The target was the small subunit of a bacterial molybdopterin converting factor.

Target sequence: MVKVTVKLFATLQTGRFEIRNEEFEDGVTVNDVMCKYGLTKGQVLLILINGRHADYETPLAQGDTVALFPPIGGG

Starting antibody Fv, numbered sequentially along each chain: VH: EVQLVESGGGLVQPGGSLRLSCAASGFTFSHYEMNWVRQAPGKGLEWVANINAYDGEQYYVDSVRGRFTISRDNAKNSLYLQMNSLRAEDTAVYYCARTDYRYDTASIVGFAYWGQGTLVTVSS VL: DIQMTQSPSTLSASVGDRVTITCRASQSIHKWLAWYQQKPRKAPKLLIYKASNLQSGVPSRFSGSGSGTEFTLTISSLQPDDFATYYCQQLGMLPYTFGGGTKVEIK

A model of the two together, with the target as the first chain:
């Protein structure tokens, strides 16, 4: 199990949360975290792990902070 | 087509000030993180500053922090660089550049679109 | 800050040669590296993104490889249009630092 902090920005917070501490199975990816909260590809554009750029397939490690941002303009 | 056009370069004395502009067209300007990159004559590229598309947060290379201010006006599709306390080592061509992303992977690409640059010369 | 060390600084080559340029990052940047081509008095042109992905409109003789701290740009058969200066850039974290450049000259 890995413990991570999840931060959601802007419109991603609506109906969800701003910041939450979570536990996931080893090997969890950003996409897996998104799925837990009902977020799909196209709803997230900028992904930062500990202030570093990542993508949907980037795995999370113990103690990571993942920040998720929506596309601007929301279409 | 995407176009970026810099202006406002010129000759200025050390300690002086200059304001650069970058006019954007052909894309939704407010949706993109924007950057300034400079190149001293005969030298390599140096990333200078950027301003994000979310809340306008700014980042600077250490050598210009406190002297340069990046800003944007989304209504005018314009990016700005206010340069104060100019030094000889600030002499360079200044480019504006757009940060691009791959939406399908939510991943950063780099700078696919640049202006043609504007020359700043800091000399007595 | 992440420093990018690019080598060689200058390279002499003939049309048809295979050319290899390297960049080393001072700490891991995973695959978040771009390659640019710049001709005199022109803006840089993006060639490769995410270490190995060819930008649209770039000839297939260009390729990139590497991850972590070691990256290469390869031109499989140098053409006259390829005499230029090449830069790598890391995009793993701010500031988005460039390598020092490699000037490819005619031998």
């Amino acid at each position: 199990m890995v413990k991570v902090t999840v931060k959601l920005f802007a419109t991603l917070q609506t109906g969800r949360f701003e910041i939450r501490n979570e536990e996931f199975e080893d090997g969890v990816t950003v996409n897996d975290v998104m799925c837990k909260y009902g977020l799909t590809k196209g709803q997230v554009l900028l992904i930062l792990i500990n202030g570093r750029h990542a993508d949907y397939e980037t795995p999370l490690a113990q103690g990571d902070t993942v920040a998720l941002f929506p596309p601007i303009g929301g279409g | 087509e995407v176009q970026l056009v810099e202006s406002g370069g010129g000759l200025v004395q050390p300690g002086g000030s200059l304001r650069l502009s970058c006019a954007a067209s052909g894309f939704t300007f407010s949706h993109y993180e924007m950057n300034w990159v400079r190149q001293a004559p005969g030298k390599g590229l140096e990333w200078v500053a950027n301003i994000n598309a979310y809340d306008g947060e700014q980042y600077y290379v250490d050598s210009v922090r406190g002297r340069f201010t990046i800003s944007r006006d989304n209504a005018k599709n314009s990016l700005y660089l206010q340069m104060n306390s100019l030094r000889a080592e600030d002499t360079a061509v200044y480019y504006c550049a757009r940060t691009d992303y791959r939406y399908d992977t939510a991943s950063i690409v780099g700078f696919a679109y640049w202006g043609q640059g504007t020359l700043v010369t800091v000399s007595s | 800050d992440i420093q990018m060390t690019q080598s060689p600084s200058t390279l002499s080559a003939s049309v048809g040669d295979r050319v290899t340029i390297t960049c080393r990052a001072s700490q891991s940047i995973h695959k978040w590296l771009a390659w640019y081509q710049q001709k005199p008095r022109k803006a840089p042109k993006l060639l490769i993104y995410k270490a190995s992905n060819l930008q649209s409109g770039v000839p297939s003789r260009f390729s990139g490889s590497g991850s972590g701290t070691e990256f290469t740009l390869t031109i499989s058969s140098l053409q006259p249009d390829d005499f230029a200066t090449y830069y790598c850039q890391q995009l793993g974290m701010l500031p988005y630092t460039f390598g020092g450049g490699t000037k490819v000259e005619i031998k």

Every structure and effect reported here rests on computed predictions, not on measurement.

The first mutant combined heavy-chain H31M and A106Y. His31, in CDR-H1, had packed against target Ile72 and Gly73, and Ala106, in CDR-H3, against target Leu45, Ile47 and Tyr56. The predicted effect was strongly negative, and no reliable binding pose emerged. A tyrosine may not fit where a methyl group sufficed, although the methionine could share the blame.

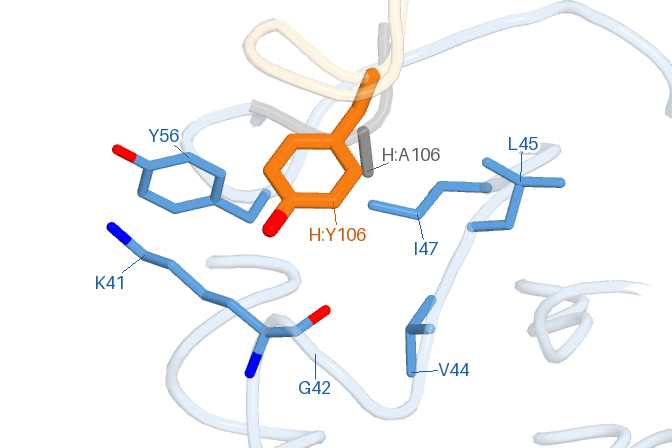
Heavy-chain A106Y near target Leu45, Ile47 and Tyr56, with the old side chain gray, the new one orange and target residues blue. Here and below, any dashes link polar atoms that lie close in one sampled model; the text goes by what most predictions agree on, which may be fewer bonds.

Heavy-chain H31N alone replaced the imidazole lying against target Ile72 and Gly73. It was predicted to be tolerated, and the starting design remained the incumbent. Asn31 hydrogen-bonded to the backbone of target Ile72, apparently an even trade for the packing.

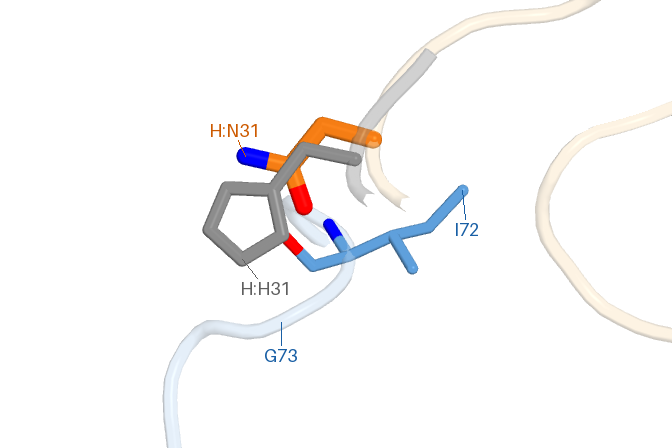
Heavy-chain H31N beside target Ile72 and Gly73.

Heavy-chain S30V, Y54L and Y101F came together. Ser30 had grazed target Ile72. Tyr54, in CDR-H2, had covered target Leu46, Phe69 and Ile72 and hydrogen-bonded to the Pro70 backbone, while Tyr101, in CDR-H3, had rested on target Leu45, Leu46 and His53. This mutant was expected to be a much weaker binder, and it could not be placed with confidence. Leucine lacks both the reach and the polar tip of Tyr54, a plausible but unisolated cause.

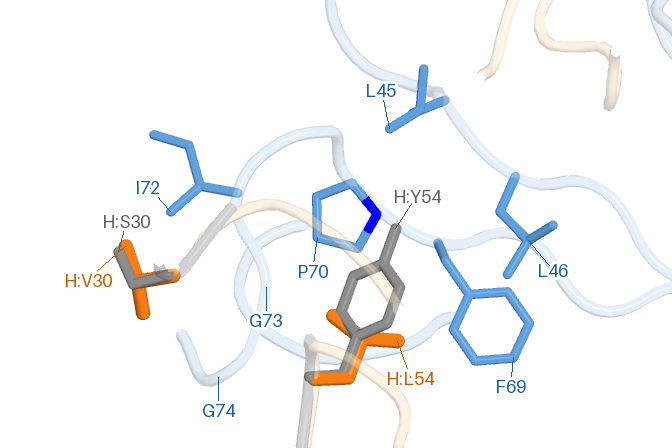
Heavy-chain Y54L and S30V with target Leu46, Phe69, Pro70, Ile72 and their neighbors.

Light-chain S28T altered a CDR-L1 residue whose backbone hydrogen-bonded to target Arg52. The predicted effect was neutral, and the incumbent stayed. Thr28 made no persistent target contact, suggesting that the bond contributed little.

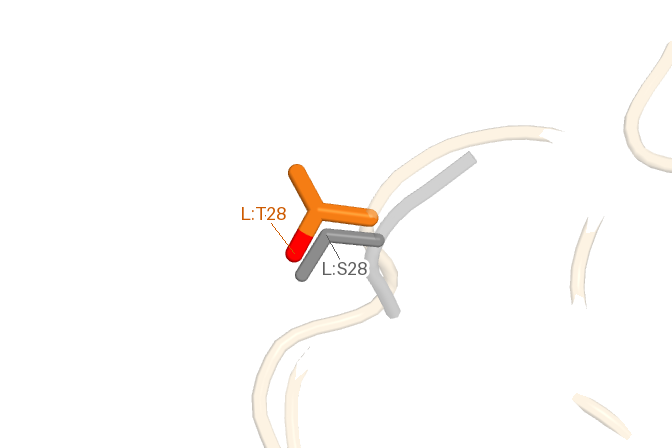
Light-chain S28T, with no target residue near enough to draw.

Heavy-chain Y54T was paired with light-chain G92R. Tyr54 had spanned the hydrophobic patch around target Phe69, and Gly92, in CDR-L3, had formed a backbone-to-backbone hydrogen bond with target His53. The pair was predicted to be severely damaging and gave no dependable pose. Threonine may be too short to cover the patch, and a large side chain in place of glycine could disturb the close approach of the backbones.

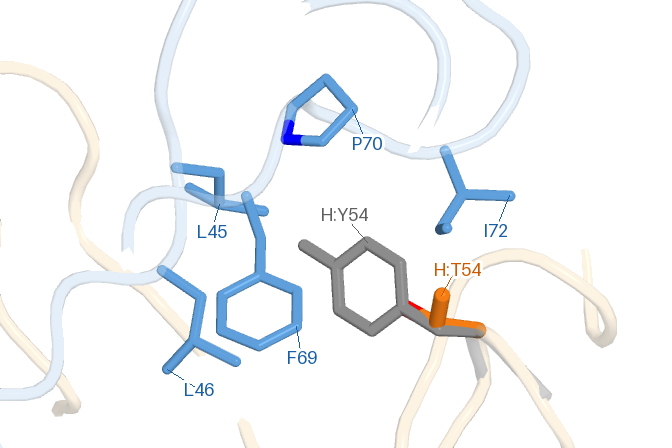
Heavy-chain Y54T overlaid on the earlier design's pose, near target Leu46, Phe69, Pro70 and Ile72.

Heavy-chain I108L and light-chain Y96F changed two residues that packed against target His53, with Tyr96 also hydrogen-bonding to it. Predicted binding fell sharply, and the model settled on no clear arrangement. Phenylalanine cannot make that bond and leucine branches differently from isoleucine, so the histidine's surroundings may demand precise chemistry or shape.

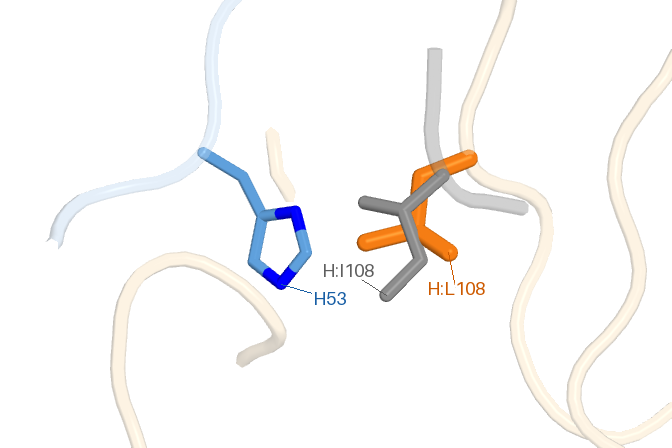
Heavy-chain I108L overlaid on the earlier design's pose, beside target His53.

Light-chain K31G and Y96R replaced a lysine salt-bridged to target Asp55 and the tyrosine holding target His53. A far weaker binder was expected, again without a credible pose. Loss of Tyr96 was common to this mutant and the preceding one, which made it a suspect, though neither tested it alone.

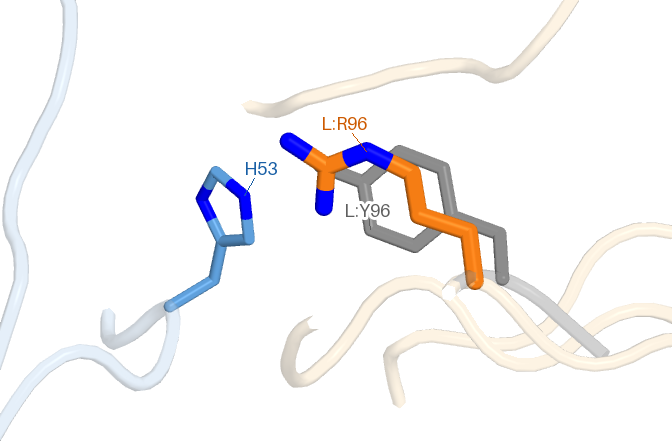
Light-chain Y96R beside target His53.

Heavy-chain Y101R exchanged the ring lying on target Leu45, Leu46 and His53 for a long, charged side chain. It was predicted to be advantageous, and the mutant became the incumbent. Arg101 hydrogen-bonded to target His53, probably because its flexible stem could bring a donor within reach of the imidazole. Elsewhere, heavy-chain Tyr54 gave up its bond to target Pro70, packed on target Phe9 and Ala10, and bonded to the Ala10 backbone. Light-chain Lys31 lost its salt bridge to target Asp55, which therefore seemed dispensable.

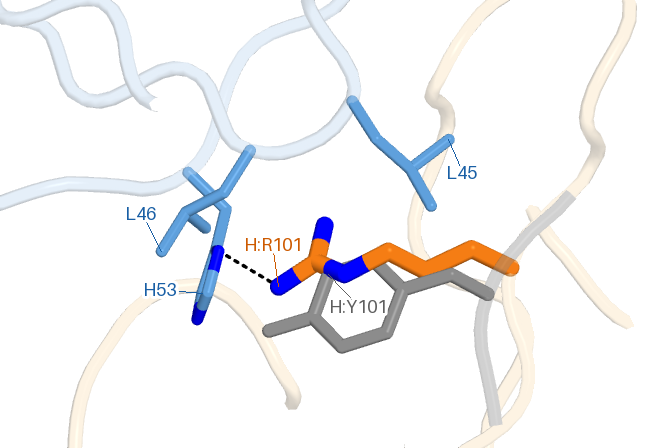
Heavy-chain Y101R among target Leu45, Leu46 and His53.

Heavy-chain S30V was then made alone, at a serine that now hydrogen-bonded to the backbone of target Gly74. Predicted binding was essentially unchanged, so the incumbent was kept. Val30 had no lasting target contact, and the light-chain Lys31 salt bridge returned. This tolerance suggested that the tyrosine substitutions had caused the earlier triple mutant's decline.

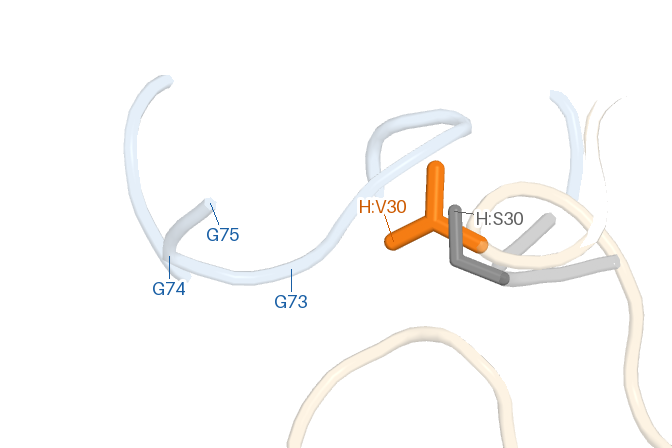
Heavy-chain S30V near target Gly73, Gly74 and Gly75.

Heavy-chain A53L enlarged a CDR-H2 residue that packed on target Ile72. It was predicted to be tolerated but did not displace the incumbent. Leu53 lay against target Gly73 and made a backbone-to-backbone hydrogen bond with Gly74. Heavy-chain Tyr54 returned from target Phe9 and Ala10 to Leu46 and Pro70, and the light-chain Lys31 salt bridge formed again. The target's glycine-rich tail may be pliable enough to accommodate the bulk.

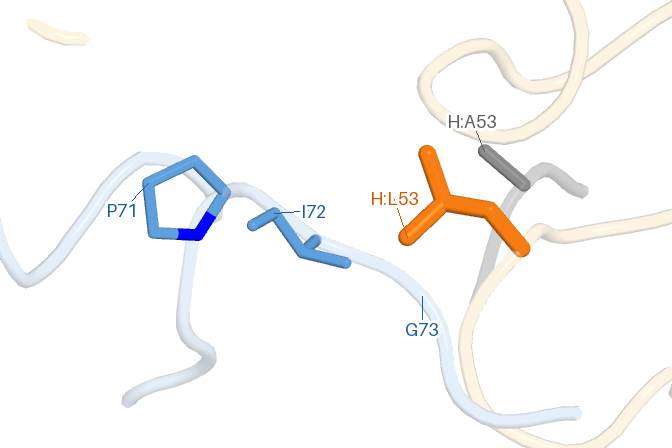
Heavy-chain A53L near target Pro71, Ile72 and Gly73.

Light-chain L91F introduced a ring at a CDR-L3 position that only brushed target His53. The predicted effect was negative. Phe91 had equally marginal contact, so the interface offered no explanation, although crowding within the antibody was possible.

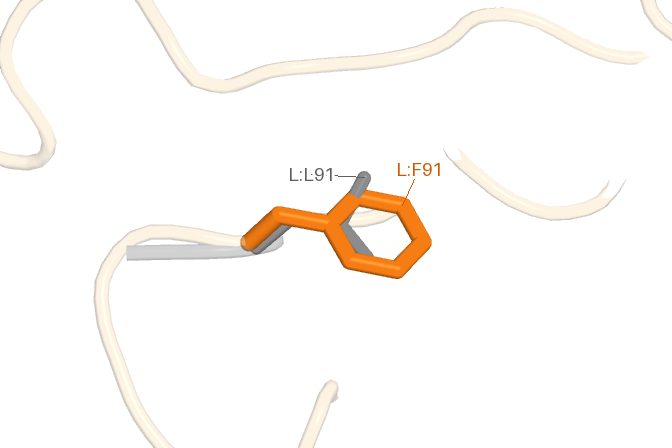
Light-chain L91F, with no target residue close enough to show.

Light-chain L91Q replaced the same leucine, at the fringe of target His53, with an amide. This mutant was expected to be a weaker binder than the incumbent. Although the Gln91 backbone hydrogen-bonded to target His53, the extra bond brought no net benefit. The side chain may matter mainly for supporting the neighboring loops.

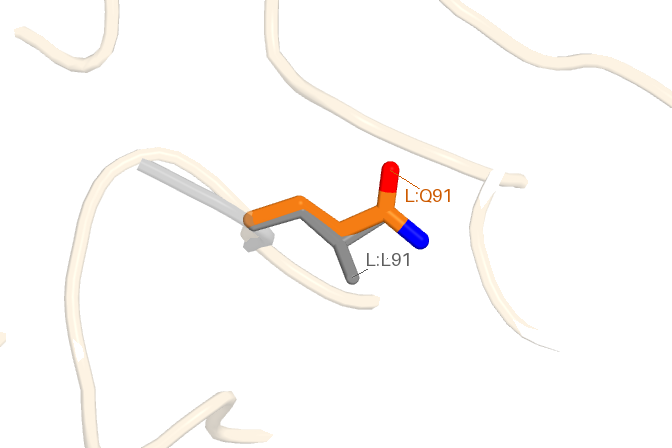
Light-chain L91Q, with no target residue in drawing range.

Heavy-chain A53E and S107T were combined with light-chain L91T. Ala53 had packed on target Ile72, Ser107 in CDR-H3 had hydrogen-bonded to target Asp55, and Leu91 had skimmed target His53. The predicted effect was positive, and all three substitutions passed into the new incumbent. Glu53 and Thr91 kept their predecessors' contacts, while Thr107 retained the hydrogen bond and also packed against target Asp55, presumably through its added methyl. Light-chain Lys50 gained a salt bridge to target Glu57, and heavy-chain Tyr54 moved from target Phe9 and Ala10 back to Leu46 and Pro70. No single substitution could be credited.

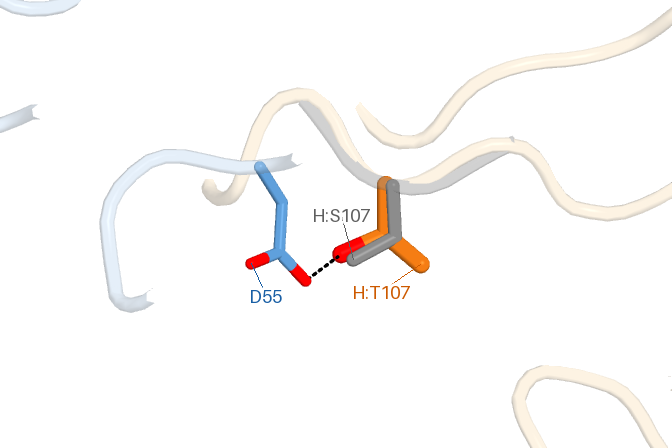
Heavy-chain S107T beside target Asp55.

Heavy-chain Y54R and Y103R replaced two tyrosines. Tyr54 had packed on target Leu46, Phe69 and Ile72 and bonded to the Pro70 backbone, and Tyr103, in CDR-H3, had leaned on target Leu45. The mutant was expected to be a stronger binder and took over as the incumbent. Arg54 preserved all of those contacts at its site, whereas Arg103 only grazed target Leu45, Tyr56 and Pro71. Like tyrosine, arginine offers a long packing surface ending in a hydrogen-bond donor. That could explain its fit at position 54, but the contacts did not reveal the source of the gain.

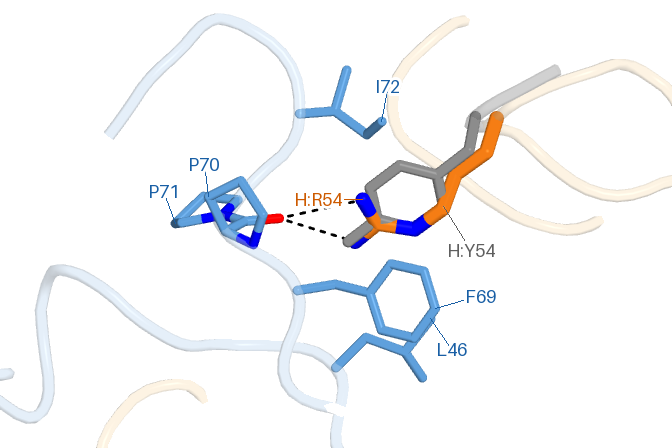
Heavy-chain Y54R with target Leu46, Phe69, Pro70, Pro71 and Ile72.

Heavy-chain H31Y accompanied the reversion R101Y. His31 had packed on target Ile72, and Arg101 had lain against target Leu45 while hydrogen-bonding to His53. The combination was predicted to be damaging. Tyr31 touched target Ile72 and Gly73, and Tyr101 kept only the Leu45 contact. Loss of the bond to target His53 was the likelier cause, given the earlier benefit of Y101R alone.

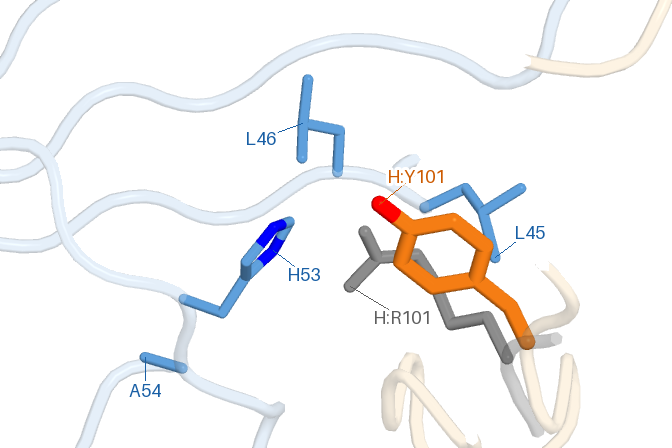
Heavy-chain R101Y near target Leu45, Leu46, His53 and Ala54.

Heavy-chain I108N was joined by light-chain S28L and T91I. Ile108 had packed against target His53, the Ser28 backbone had bonded to target Arg52, and Thr91 had scarcely reached target His53. The predicted effect was heavily negative, leaving no trustworthy pose. A polar amide may be a poor replacement for the nonpolar surface of Ile108, though either light-chain substitution could have contributed.

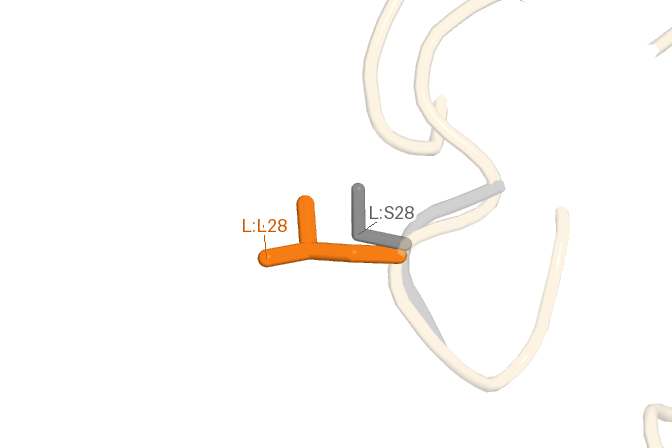
Light-chain S28L overlaid on the earlier design's pose, with no target residue near enough to draw.

Heavy-chain R54F and I108S replaced the arginine spanning target Leu46, Phe69, Pro70 and Ile72 and the isoleucine against target His53. This mutant was expected to bind far more weakly, and its placement was uncertain. Phenylalanine has no side-chain donor for the target Pro70 backbone, and serine offers little packing surface, so either loss might have been responsible.

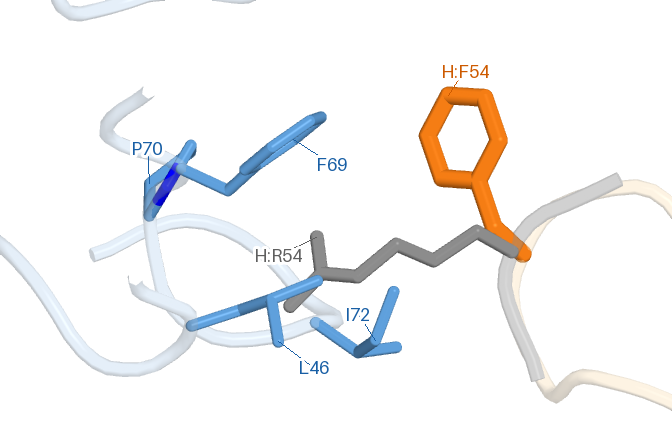
Heavy-chain R54F overlaid on the earlier design's pose, near target Leu46, Phe69, Pro70 and Ile72.

The best design overall carried heavy-chain A53E, Y54R, Y101R, Y103R and S107T with light-chain L91T. It had a confidently modelled interface and was predicted to be a much stronger binder than the starting antibody.

Final sequences: VH: EVQLVESGGGLVQPGGSLRLSCAASGFTFSHYEMNWVRQAPGKGLEWVANINERDGEQYYVDSVRGRFTISRDNAKNSLYLQMNSLRAEDTAVYYCARTDRRRDTATIVGFAYWGQGTLVTVSS VL: DIQMTQSPSTLSASVGDRVTITCRASQSIHKWLAWYQQKPRKAPKLLIYKASNLQSGVPSRFSGSGSGTEFTLTISSLQPDDFATYYCQQTGMLPYTFGGGTKVEIK

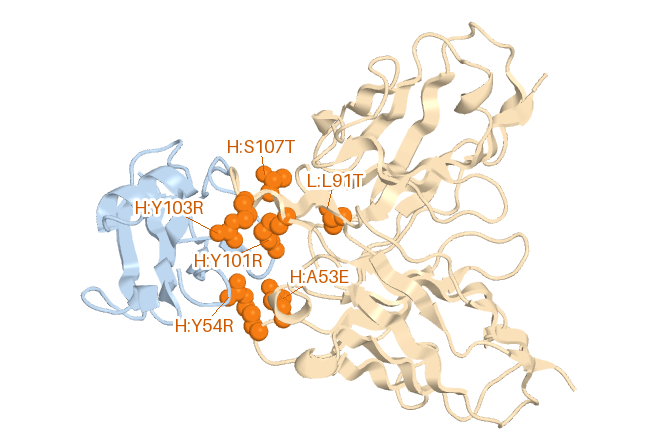
The final complex, with the target pale blue, the binder pale orange and side chains that differ from the start as orange spheres.

The predictions favored a binder that surrounded target His53, with hydrogen bonds from heavy-chain Arg101, light-chain Tyr96 and the light-chain Gly92 backbone, and packing from heavy-chain Ile108 and light-chain Trp32. Arginine at heavy-chain 101 was the only substitution predicted to help on its own. The target patch of Leu46, Phe69 and Ile72 appeared to suit a long side chain at heavy-chain 54, tyrosine or arginine, able to bond to the Pro70 backbone. Small heavy-chain Ala106 fitted against target Leu45 and Tyr56, while heavy-chain Thr107 and light-chain Lys50 gave the acidic Asp55 and Glu57 a hydroxyl and a positive charge.

Heavy-chain positions 30, 31 and 53 and light-chain 28 each accepted some change. The predictions argued against phenylalanine or glutamine at light-chain 91. They also discouraged replacing heavy-chain Ile108 or light-chain Gly92 and Tyr96, enlarging heavy-chain Ala106, and putting a short or purely nonpolar side chain at heavy-chain 54, although these cautions all came from mutants with more than one substitution.